# Shaping a nanobody against a DUF2914 protein

The target is a DUF2914 domain-containing protein from Desulfobacterales: MIVICALLCTGLLFIDPYKGNAQPPDVVLSHAVICESIQSYQPVNPAVVFSMARGEVFCFSHFDPVRIKTPIFHKWYKQDKLIFTMRLVLTPPNWSSFSRIQLRDADKGPWRVEIQDVDGNRLKTLRFSITD

Our starting binder is a nanobody: EVQLVESGGGLVQPGGSLRLSCAASGRTFRIQAVGWFRQAPGKGRELVASISWGSGSTYYPDSVEGRFTISRDNAKRMVYLQMNSLRAEDTAVYYCAARILSEDGPPEWYWGQGTQVTVSS

Backbone model:
Amino acid sequence: MIVICALLCTGLLFIDPYKGNAQPPDVVLSHAVICESIQSYQPVNPAVVFSMARGEVFCFSHFDPVRIKTPIFHKWYKQDKLIFTMRLVLTPPNWSSFSRIQLRDADKGPWRVEIQDVDGNRLKTLRFSITD
Amino acid sequence: EVQLVESGGGLVQPGGSLRLSCAASGRTFRIQAVGWFRQAPGKGRELVASISWGSGSTYYPDSVEGRFTISRDNAKRMVYLQMNSLRAEDTAVYYCAARILSEDGPPEWYWGQGTQVTVSS
């Protein structure tokens, strides 16, 4: 049994963050962005507004720790409609992944990427827009 | 760019212990993870322990869980593998390896020269 540190800090019992039966999560998202490109497996020029003229846009995510080999998913939505799901396998002890879309004239407007674990839990939502 | 040098291998009896060391030099800021791999004669290389350079989280396959412990000292640029309760099937060449941000592709493991561990009665 592990006692949660937050409770001790508020005048209740707390230790090294947890628990009745809490387990450390299998994967922890440490960094995620939408960006213009990937170089050396790192995001370049993260932003929230992107020009159609670039032709593509990337979603980058880094997980640390990764405690087991397991997939995560980048779910791309255009105007709240799911367009594309990318399954990305993470490998211990940490892992970086990315996905991309190619932009067409009809792709202007609001977008988001939801990053989900294998159980469907939403770990992050990254919102952006495509303009001229 | 990154250089890795292993030491600490040798001959040990079953049930014994060894501690392997790995000294990292060069552009160590590019390291994402360090691992120990082993290769027995006629077999492929297998990961036996790894550690995240960022978080310090560790990973072990079932075959060594509870017997091997990886640790690091980032200030000294050292990584260690403590091997306890050694068995004959642990006999192999052990390699320190770093997973490094590459210039043009996915991160790849870069290997040291290897150190022999022999477990025999």
């Amino acid at each position: 049994m592990i006692v949660i540190c937050a409770l001790l800090c508020t005048g209740l019992l707390f230790i090294d963050p947890y628990k009745g039966n809490a387990q450390p999560p299998d994967v922890v998202l440490s960094h995620a962005v939408i960006c213009e490109s990937i170089q050396s497996y790192q995001p370049v020029n993260p932003a929230v507004v992107f020009s159609m003229a670039r032709g593509e846009v990337f979603c980058f995510s880094h997980f640390d720790p990764v405690r087991i080999k397991t997939p995560i998913f980048h779910k791309w939505y255009k105007q709240d409609k799911l367009i594309f799901t990318m399954r990305l396998v993470l490998t211990p002890p940490n892992w970086s992944s990315f996905s991309r879309i190619q932009l067409r004239d009809a792709d202007k407007g609001p977008w988001r990427v939801e990053i989900q674990d294998v159980d469907g839990n939403r770990l992050k939502t990254l919102r952006f827009s495509i303009t001229d | 760019e990154v250089q890795l040098v292993e030491s600490g291998g040798g001959l040990v009896q079953p049930g014994g212990s060894l501690r392997l060391s790995c000294a990292a030099s060069g552009r160590t800021f590019r390291i994402q993870a360090v691992g120990w791999f082993r290769q027995a004669p006629g077999k492929g290389r297998e990961l036996v322990a790894s550690i995240s350079w960022g978080s310090g989280s560790t990973y072990y396959p079932d075959s060594v869980e509870g017997r091997f412990t990886i640790s690091r000292d980032n200030a000294k640029r050292m990584v260690y593998l403590q091997m306890n309760s050694l068995r004959a099937e642990d006999t192999a060449v052990y390699y320190c390896a770093a997973r490094i941000l590459s210039e043009d592709g996915p991160p790849e493991w870069y290997w040291g020269q290897g150190t022999q561990v022999t477990v025999s009665s």

The site includes the target's Pro92–Pro93–Asn94 loop, the strand continuing through Trp95 and Ser96, and nearby Tyr41 and Asp64. Numbering is sequential along each chain, and all mutations are the binder's. Every structure here is predicted, and every outcome is computed from those structures, not measured.

## 1. Arg99Lys

Arg99, in the binder's CDR3 loop, hydrogen-bonds to the backbone and side chain of target Asn94 and rests against target Trp95. Does Arg99Lys disrupt association?

Result: Yes, predicted association is severely disrupted, with no reliable placement of the binder. Lysine keeps the charge but probably cannot replace arginine's flat group of hydrogen-bond donors. We keep Arg99.

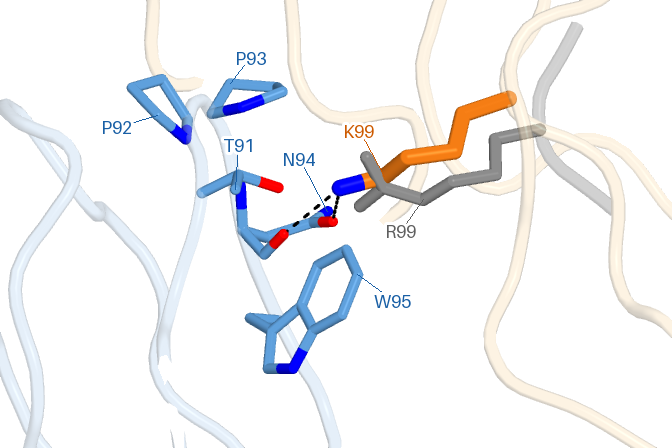
Arg99Lys beside target Asn94 and Trp95, with the old side chain gray, the new one orange and target residues blue. In every panel, a dashed line is a polar contact in that particular model; the description keeps to bonds found in a majority of the models.

## 2. Ala33Ser

Ala33, in CDR1, sits against target Pro93. Does the Ala33Ser variant lose affinity?

Result: Yes, predicted affinity falls sharply, and the binding mode becomes uncertain. In this background, a hydroxyl may be costly to bury against proline. The starting design stands.

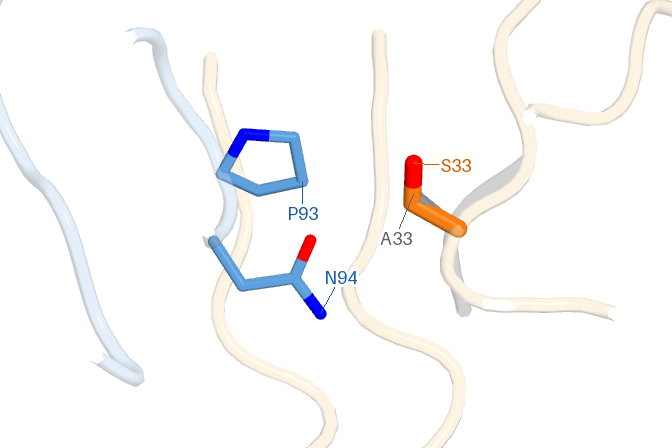
Ala33Ser beside target Pro93 and Asn94.

## 3. Ser50Phe and Ser55Trp

In CDR2, Ser50 touches target Pro93 and Ser55 hydrogen-bonds to target Asp64. How would you characterise binding with aromatics at both positions?

Result: Greatly impaired predicted binding, without a convincing complex. The rings may crowd the interface, though we cannot blame either individually. Both serines stay.

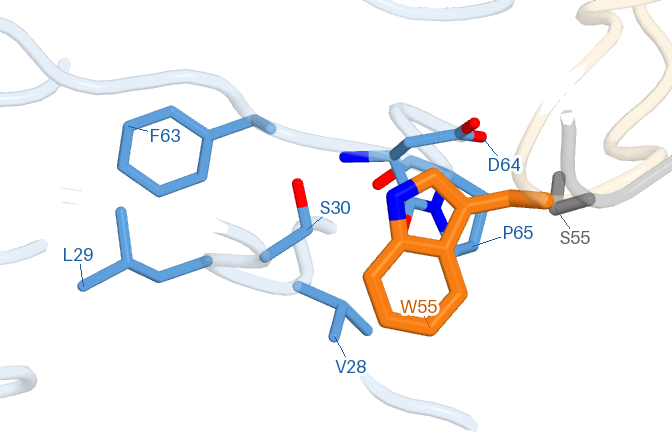
Ser55Trp, overlaid on the earlier pose, near target Asp64 and Pro65.

## 4. Arg30Gly and Pro107His

Arg30, in CDR1, has no steady partner, while Pro107, in CDR3, leans on target Tyr41. Do Arg30Gly and Pro107His compromise recognition?

Result: No, predicted recognition improves, giving a new running best. His107 contacts target Tyr41, Trp95 and Ser96 and hydrogen-bonds to that serine's backbone; Gly30 remains unengaged. Reaching the strand plausibly helps, but neither mutation is tested alone.

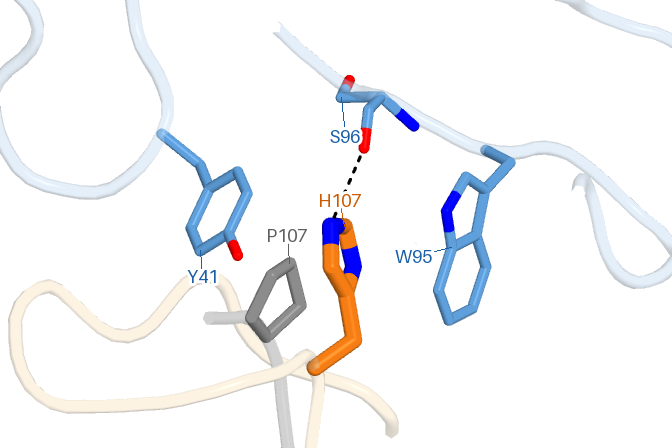
Pro107His with target Tyr41, Trp95 and Ser96.

## 5. Gln32Glu

Gln32, in CDR1, hydrogen-bonds through its backbone to target Asn94. Can the Gln32Glu variant out-bind the running best?

Result: Yes, it is predicted to, and we adopt it. Glu32 keeps that bond and adds hydrogen bonds to the backbone and hydroxyl of target Ser96, probably because both carboxylate oxygens are acceptors. Other contacts shift: binder Ile100 now meets target Tyr41, while binder His107 leaves it.

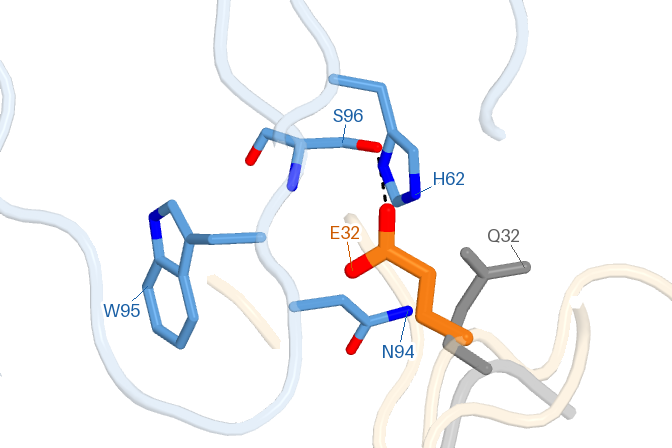
Gln32Glu with target Asn94 and Ser96.

## 6. Tyr59Arg

Tyr59, in CDR2, lies against target Pro92 and Pro93. Does Tyr59Arg disrupt association?

Result: Yes, modelled association suffers badly, and no dependable arrangement emerges. Aromatic faces pair well with proline rings, and flexible, charged arginine is likely a poor substitute. Tyr59 stays.

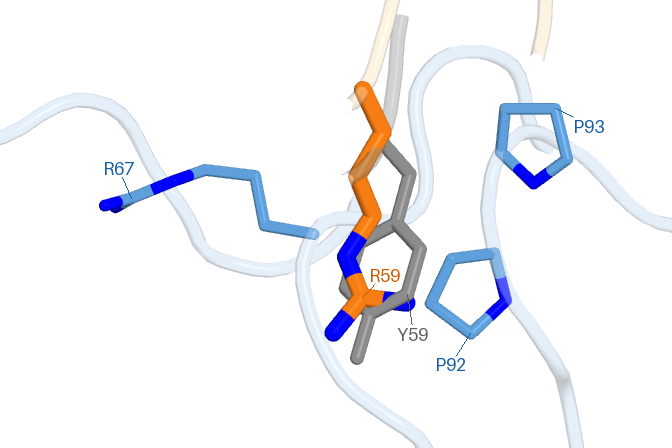
Tyr59Arg near target Arg67, Pro92 and Pro93.

## 7. Leu101Tyr

Leu101, in CDR3, contacts target Ser96. Does the Leu101Tyr variant lose affinity?

Result: Yes, much predicted affinity is lost. Tyr101 touches target Tyr41 and Ser96, but binder Glu32 loses its bond to that serine's hydroxyl, and binder Ile100 loses target Tyr41. The larger ring seems to unsettle its neighbours, so we keep leucine.

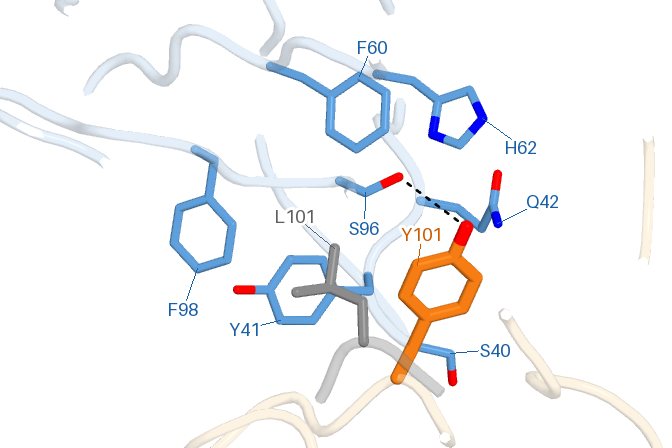
Leu101Tyr among target Tyr41, Phe60, Ser96 and Phe98.

## 8. Ile51Leu, Ser52Arg, Gly105Ala and Tyr110Leu

In CDR2, Ser52 hydrogen-bonds to target Asp64 and Asn94, and Ile51 grazes target Pro93. In CDR3, Gly105 and Tyr110 brush target Phe98 and Tyr41, respectively. How would you characterise binding after all four mutations?

Result: Severely impaired predicted binding, with no trustworthy placement. Arginine may not fit the serine's polar niche, although the other mutations could contribute. We keep none.

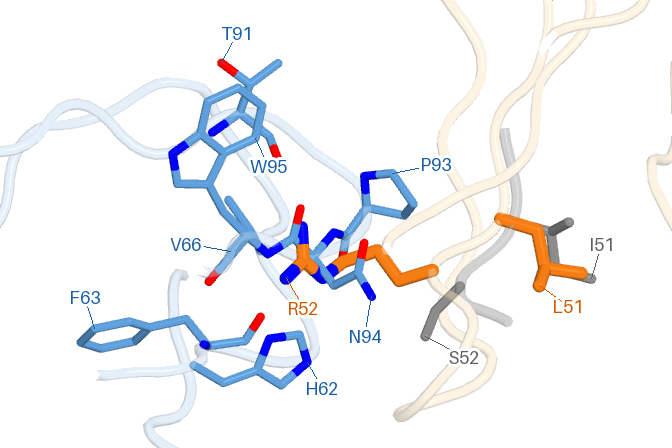
Ser52Arg and Ile51Leu, overlaid on the earlier pose, near target Pro93 and Asn94.

## 9. Ile100Leu

Ile100, in CDR3, rests on target Tyr41. Does Ile100Leu compromise recognition?

Result: Yes, predicted recognition is compromised. Leu100 makes no lasting contact, and binder Leu101 meets target Tyr41 instead. Moving the side chain's branch point apparently spoils the fit. The running best stands.

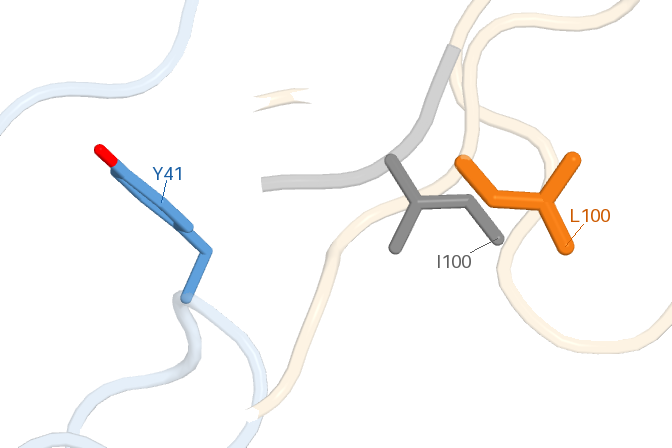
Ile100Leu beside target Tyr41.

## 10. Ile100Arg

Take the same Ile100, still against target Tyr41. Can the Ile100Arg variant out-bind the running best?

Result: Yes, in the prediction it can, and we carry it forward. Arg100 both lies against target Tyr41 and hydrogen-bonds to it, while binder Leu101 gains target Phe60. A long side chain with a polar tip probably suits tyrosine's mixed character.

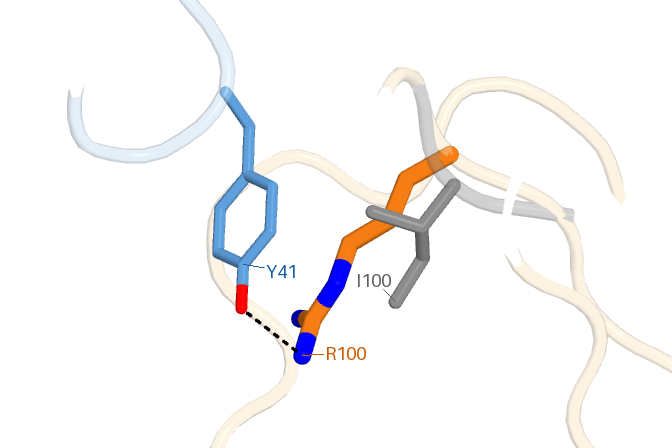
Ile100Arg beside target Tyr41.

## 11. Ser52Lys, Glu103Trp, Asp104Tyr and His107Leu

Binder Ser52 bonds to target Asp64 and Asn94. In CDR3, Glu103 touches target Gln39 and bonds to target Ser40's backbone, Asp104 skims the target's Phe98 and Arg100, and His107 engages target Trp95 and Ser96. Do these four mutations disrupt association?

Result: Yes, predicted association is heavily disrupted, leaving the complex uncertain. Replacing several hydrogen-bonding residues at once is a plausible cause, but none is isolated. All four mutations are dropped.

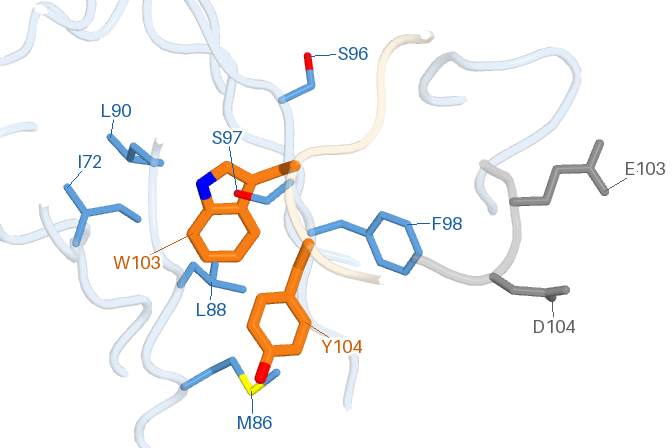
Glu103Trp and Asp104Tyr, overlaid on the earlier pose, near target Ser97 and Phe98.

## 12. Arg100Val and Glu103Pro

Binder Arg100 bonds to target Tyr41, and binder Glu103 to target Ser40's backbone. Does the variant with Arg100Val and Glu103Pro lose affinity?

Result: Yes, predicted affinity is lost. Both new residues touch target Tyr41, but the old hydrogen bonds vanish, as does binder Glu32's bond to target Ser96's backbone. Nonpolar contact apparently fails to compensate, so we keep neither mutation.

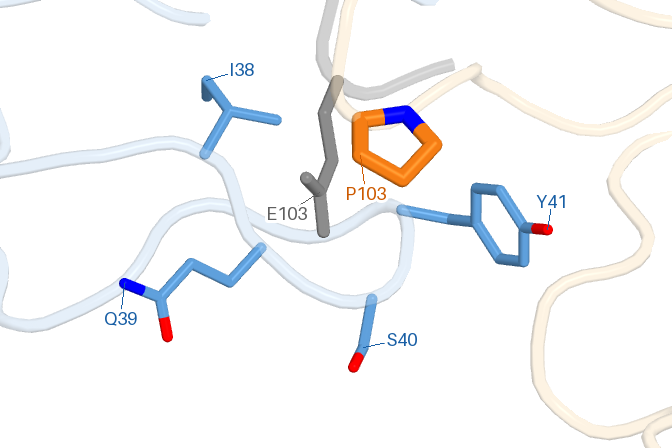
Glu103Pro near target Gln39, Ser40 and Tyr41.

## 13. Glu103Pro

Now binder Glu103, the partner of target Gln39 and Ser40, changes alone. How would you characterise binding with Glu103Pro?

Result: Impaired predicted binding. Pro103 settles against target Ile38 without the hydrogen bond, and may also constrain this version of CDR3 unfavorably. Valine therefore need not explain the previous loss. The running best is unchanged.

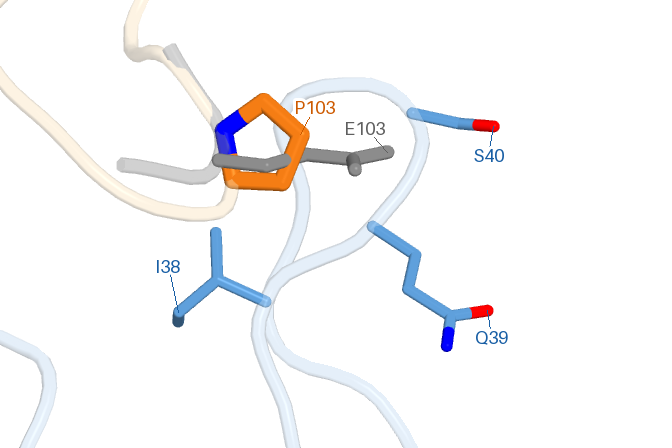
Glu103Pro near target Ile38, Gln39 and Ser40.

## 14. Ala33Ser, Gly54Arg, Ser102Gly and Glu103Pro

Binder Ala33 touches target Pro93, and CDR2's Gly54 has no steady partner. In CDR3, Ser102 grazes target Ile38 and Phe98, while Glu103 holds target Gln39 and Ser40. Do these four mutations compromise recognition?

Result: No, predicted recognition improves, and all four enter the running best. Ser33 still touches target Pro93, Arg54 brushes target Ser30 and His62, and Gly102 and Pro103 skim target Phe98. Binder Ser57 and His107 gain hydrogen bonds to target Asp64 and Trp95, respectively.

Notice that two of these mutations are unfavorable in their earlier, single steps. Perhaps glycine lets the loop accommodate proline, but the contacts do not settle why the combination works.

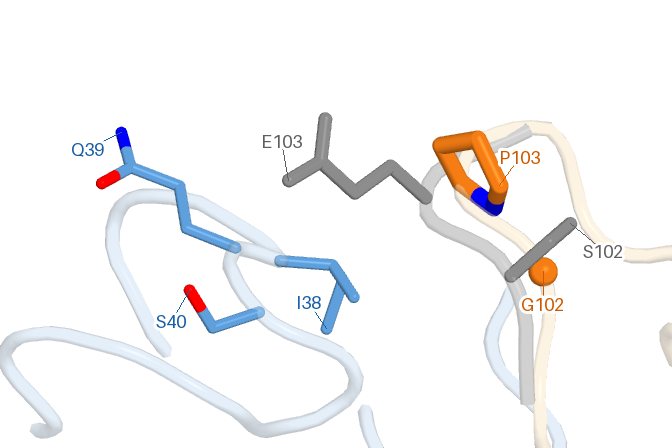
Glu103Pro and Ser102Gly with target Ile38, Gln39 and Ser40.

## 15. Glu32Tyr, Ser33Leu, Arg99Met and Arg100Ile

Binder Glu32, Arg99 and Arg100 hydrogen-bond to target Ser96, Asn94 and Tyr41, respectively, and binder Ser33 touches target Pro93. Can a variant with these four more hydrophobic replacements out-bind the running best?

Result: No, its predicted binding falls far short, with no credible docking arrangement. Losing several polar anchors probably matters, though we cannot apportion the damage. We discard the set.

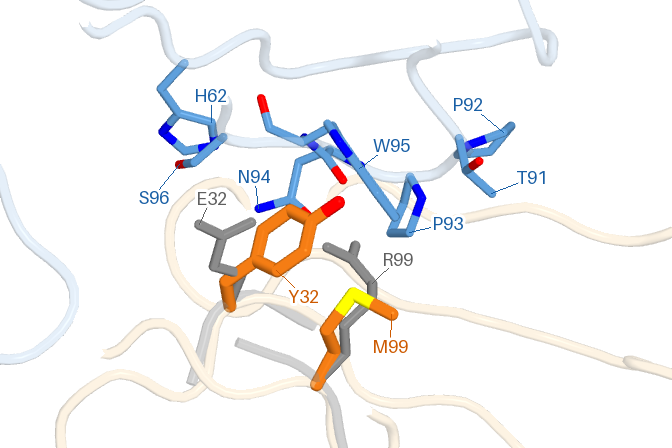
Glu32Tyr and Arg99Met, overlaid on the earlier pose, near target Asn94, Trp95 and Ser96.

## 16. Arg54Tyr and Ser57Gly

In CDR2, Arg54 lightly contacts target Ser30 and His62, while Ser57 bonds to target Asp64 and touches target Pro65. Do Arg54Tyr and Ser57Gly disrupt association?

Result: Yes, predicted association weakens. Tyr54 rests on target His62, but Gly57 only grazes target Pro93, and binder His107 loses its bond to target Trp95. The lost hydrogen bonds may outweigh the added packing. Neither mutation is kept.

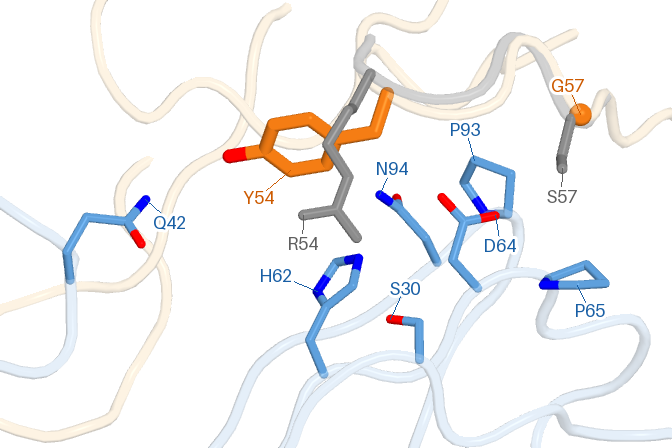
Arg54Tyr and Ser57Gly near target His62, Asp64 and Pro65.

## What this target wants

The overall best comes from step 14 and is predicted to bind far better than the start. It carries Arg30Gly, Gln32Glu, Ala33Ser, Gly54Arg, Ile100Arg, Ser102Gly, Glu103Pro and Pro107His.

Its sequence is: EVQLVESGGGLVQPGGSLRLSCAASGRTFGIESVGWFRQAPGKGRELVASISWRSGSTYYPDSVEGRFTISRDNAKRMVYLQMNSLRAEDTAVYYCAARRLGPDGPHEWYWGQGTQVTVSS

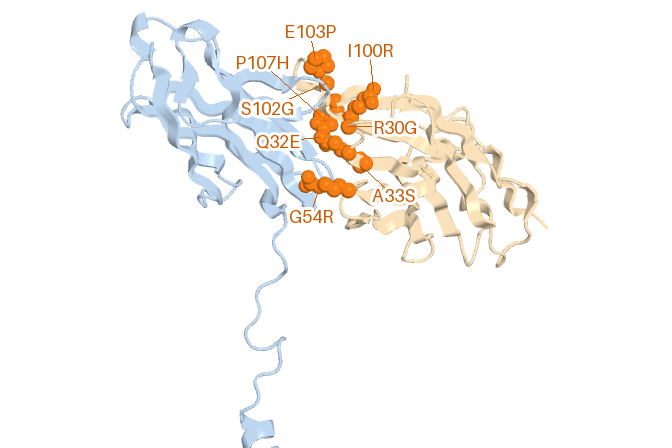
The final complex, with the target pale blue, the binder pale orange and side chains that differ from the start as orange spheres.

The predictions favor well-placed polar anchors on the binder: a carboxylate at 32 for target Ser96, arginine at 99 for target Asn94 and Trp95, and arginine at 100 for target Tyr41. They also favor aromatic Tyr59 against the target's proline pair, and leucine over tyrosine at 101, beside target Phe60, Ser96 and Phe98.

Grouped mutations give less direct support for histidine at binder position 107 and small serines at 50, 52, 55 and 57, around target Pro93, Asn94 and Asp64. The predictions discourage bulk at 50, 52 and 55, and trading hydrogen bonds for nonpolar contact. Binder Ser33 and Pro103 are favored only as part of a combination, so judge them with the rest of the design.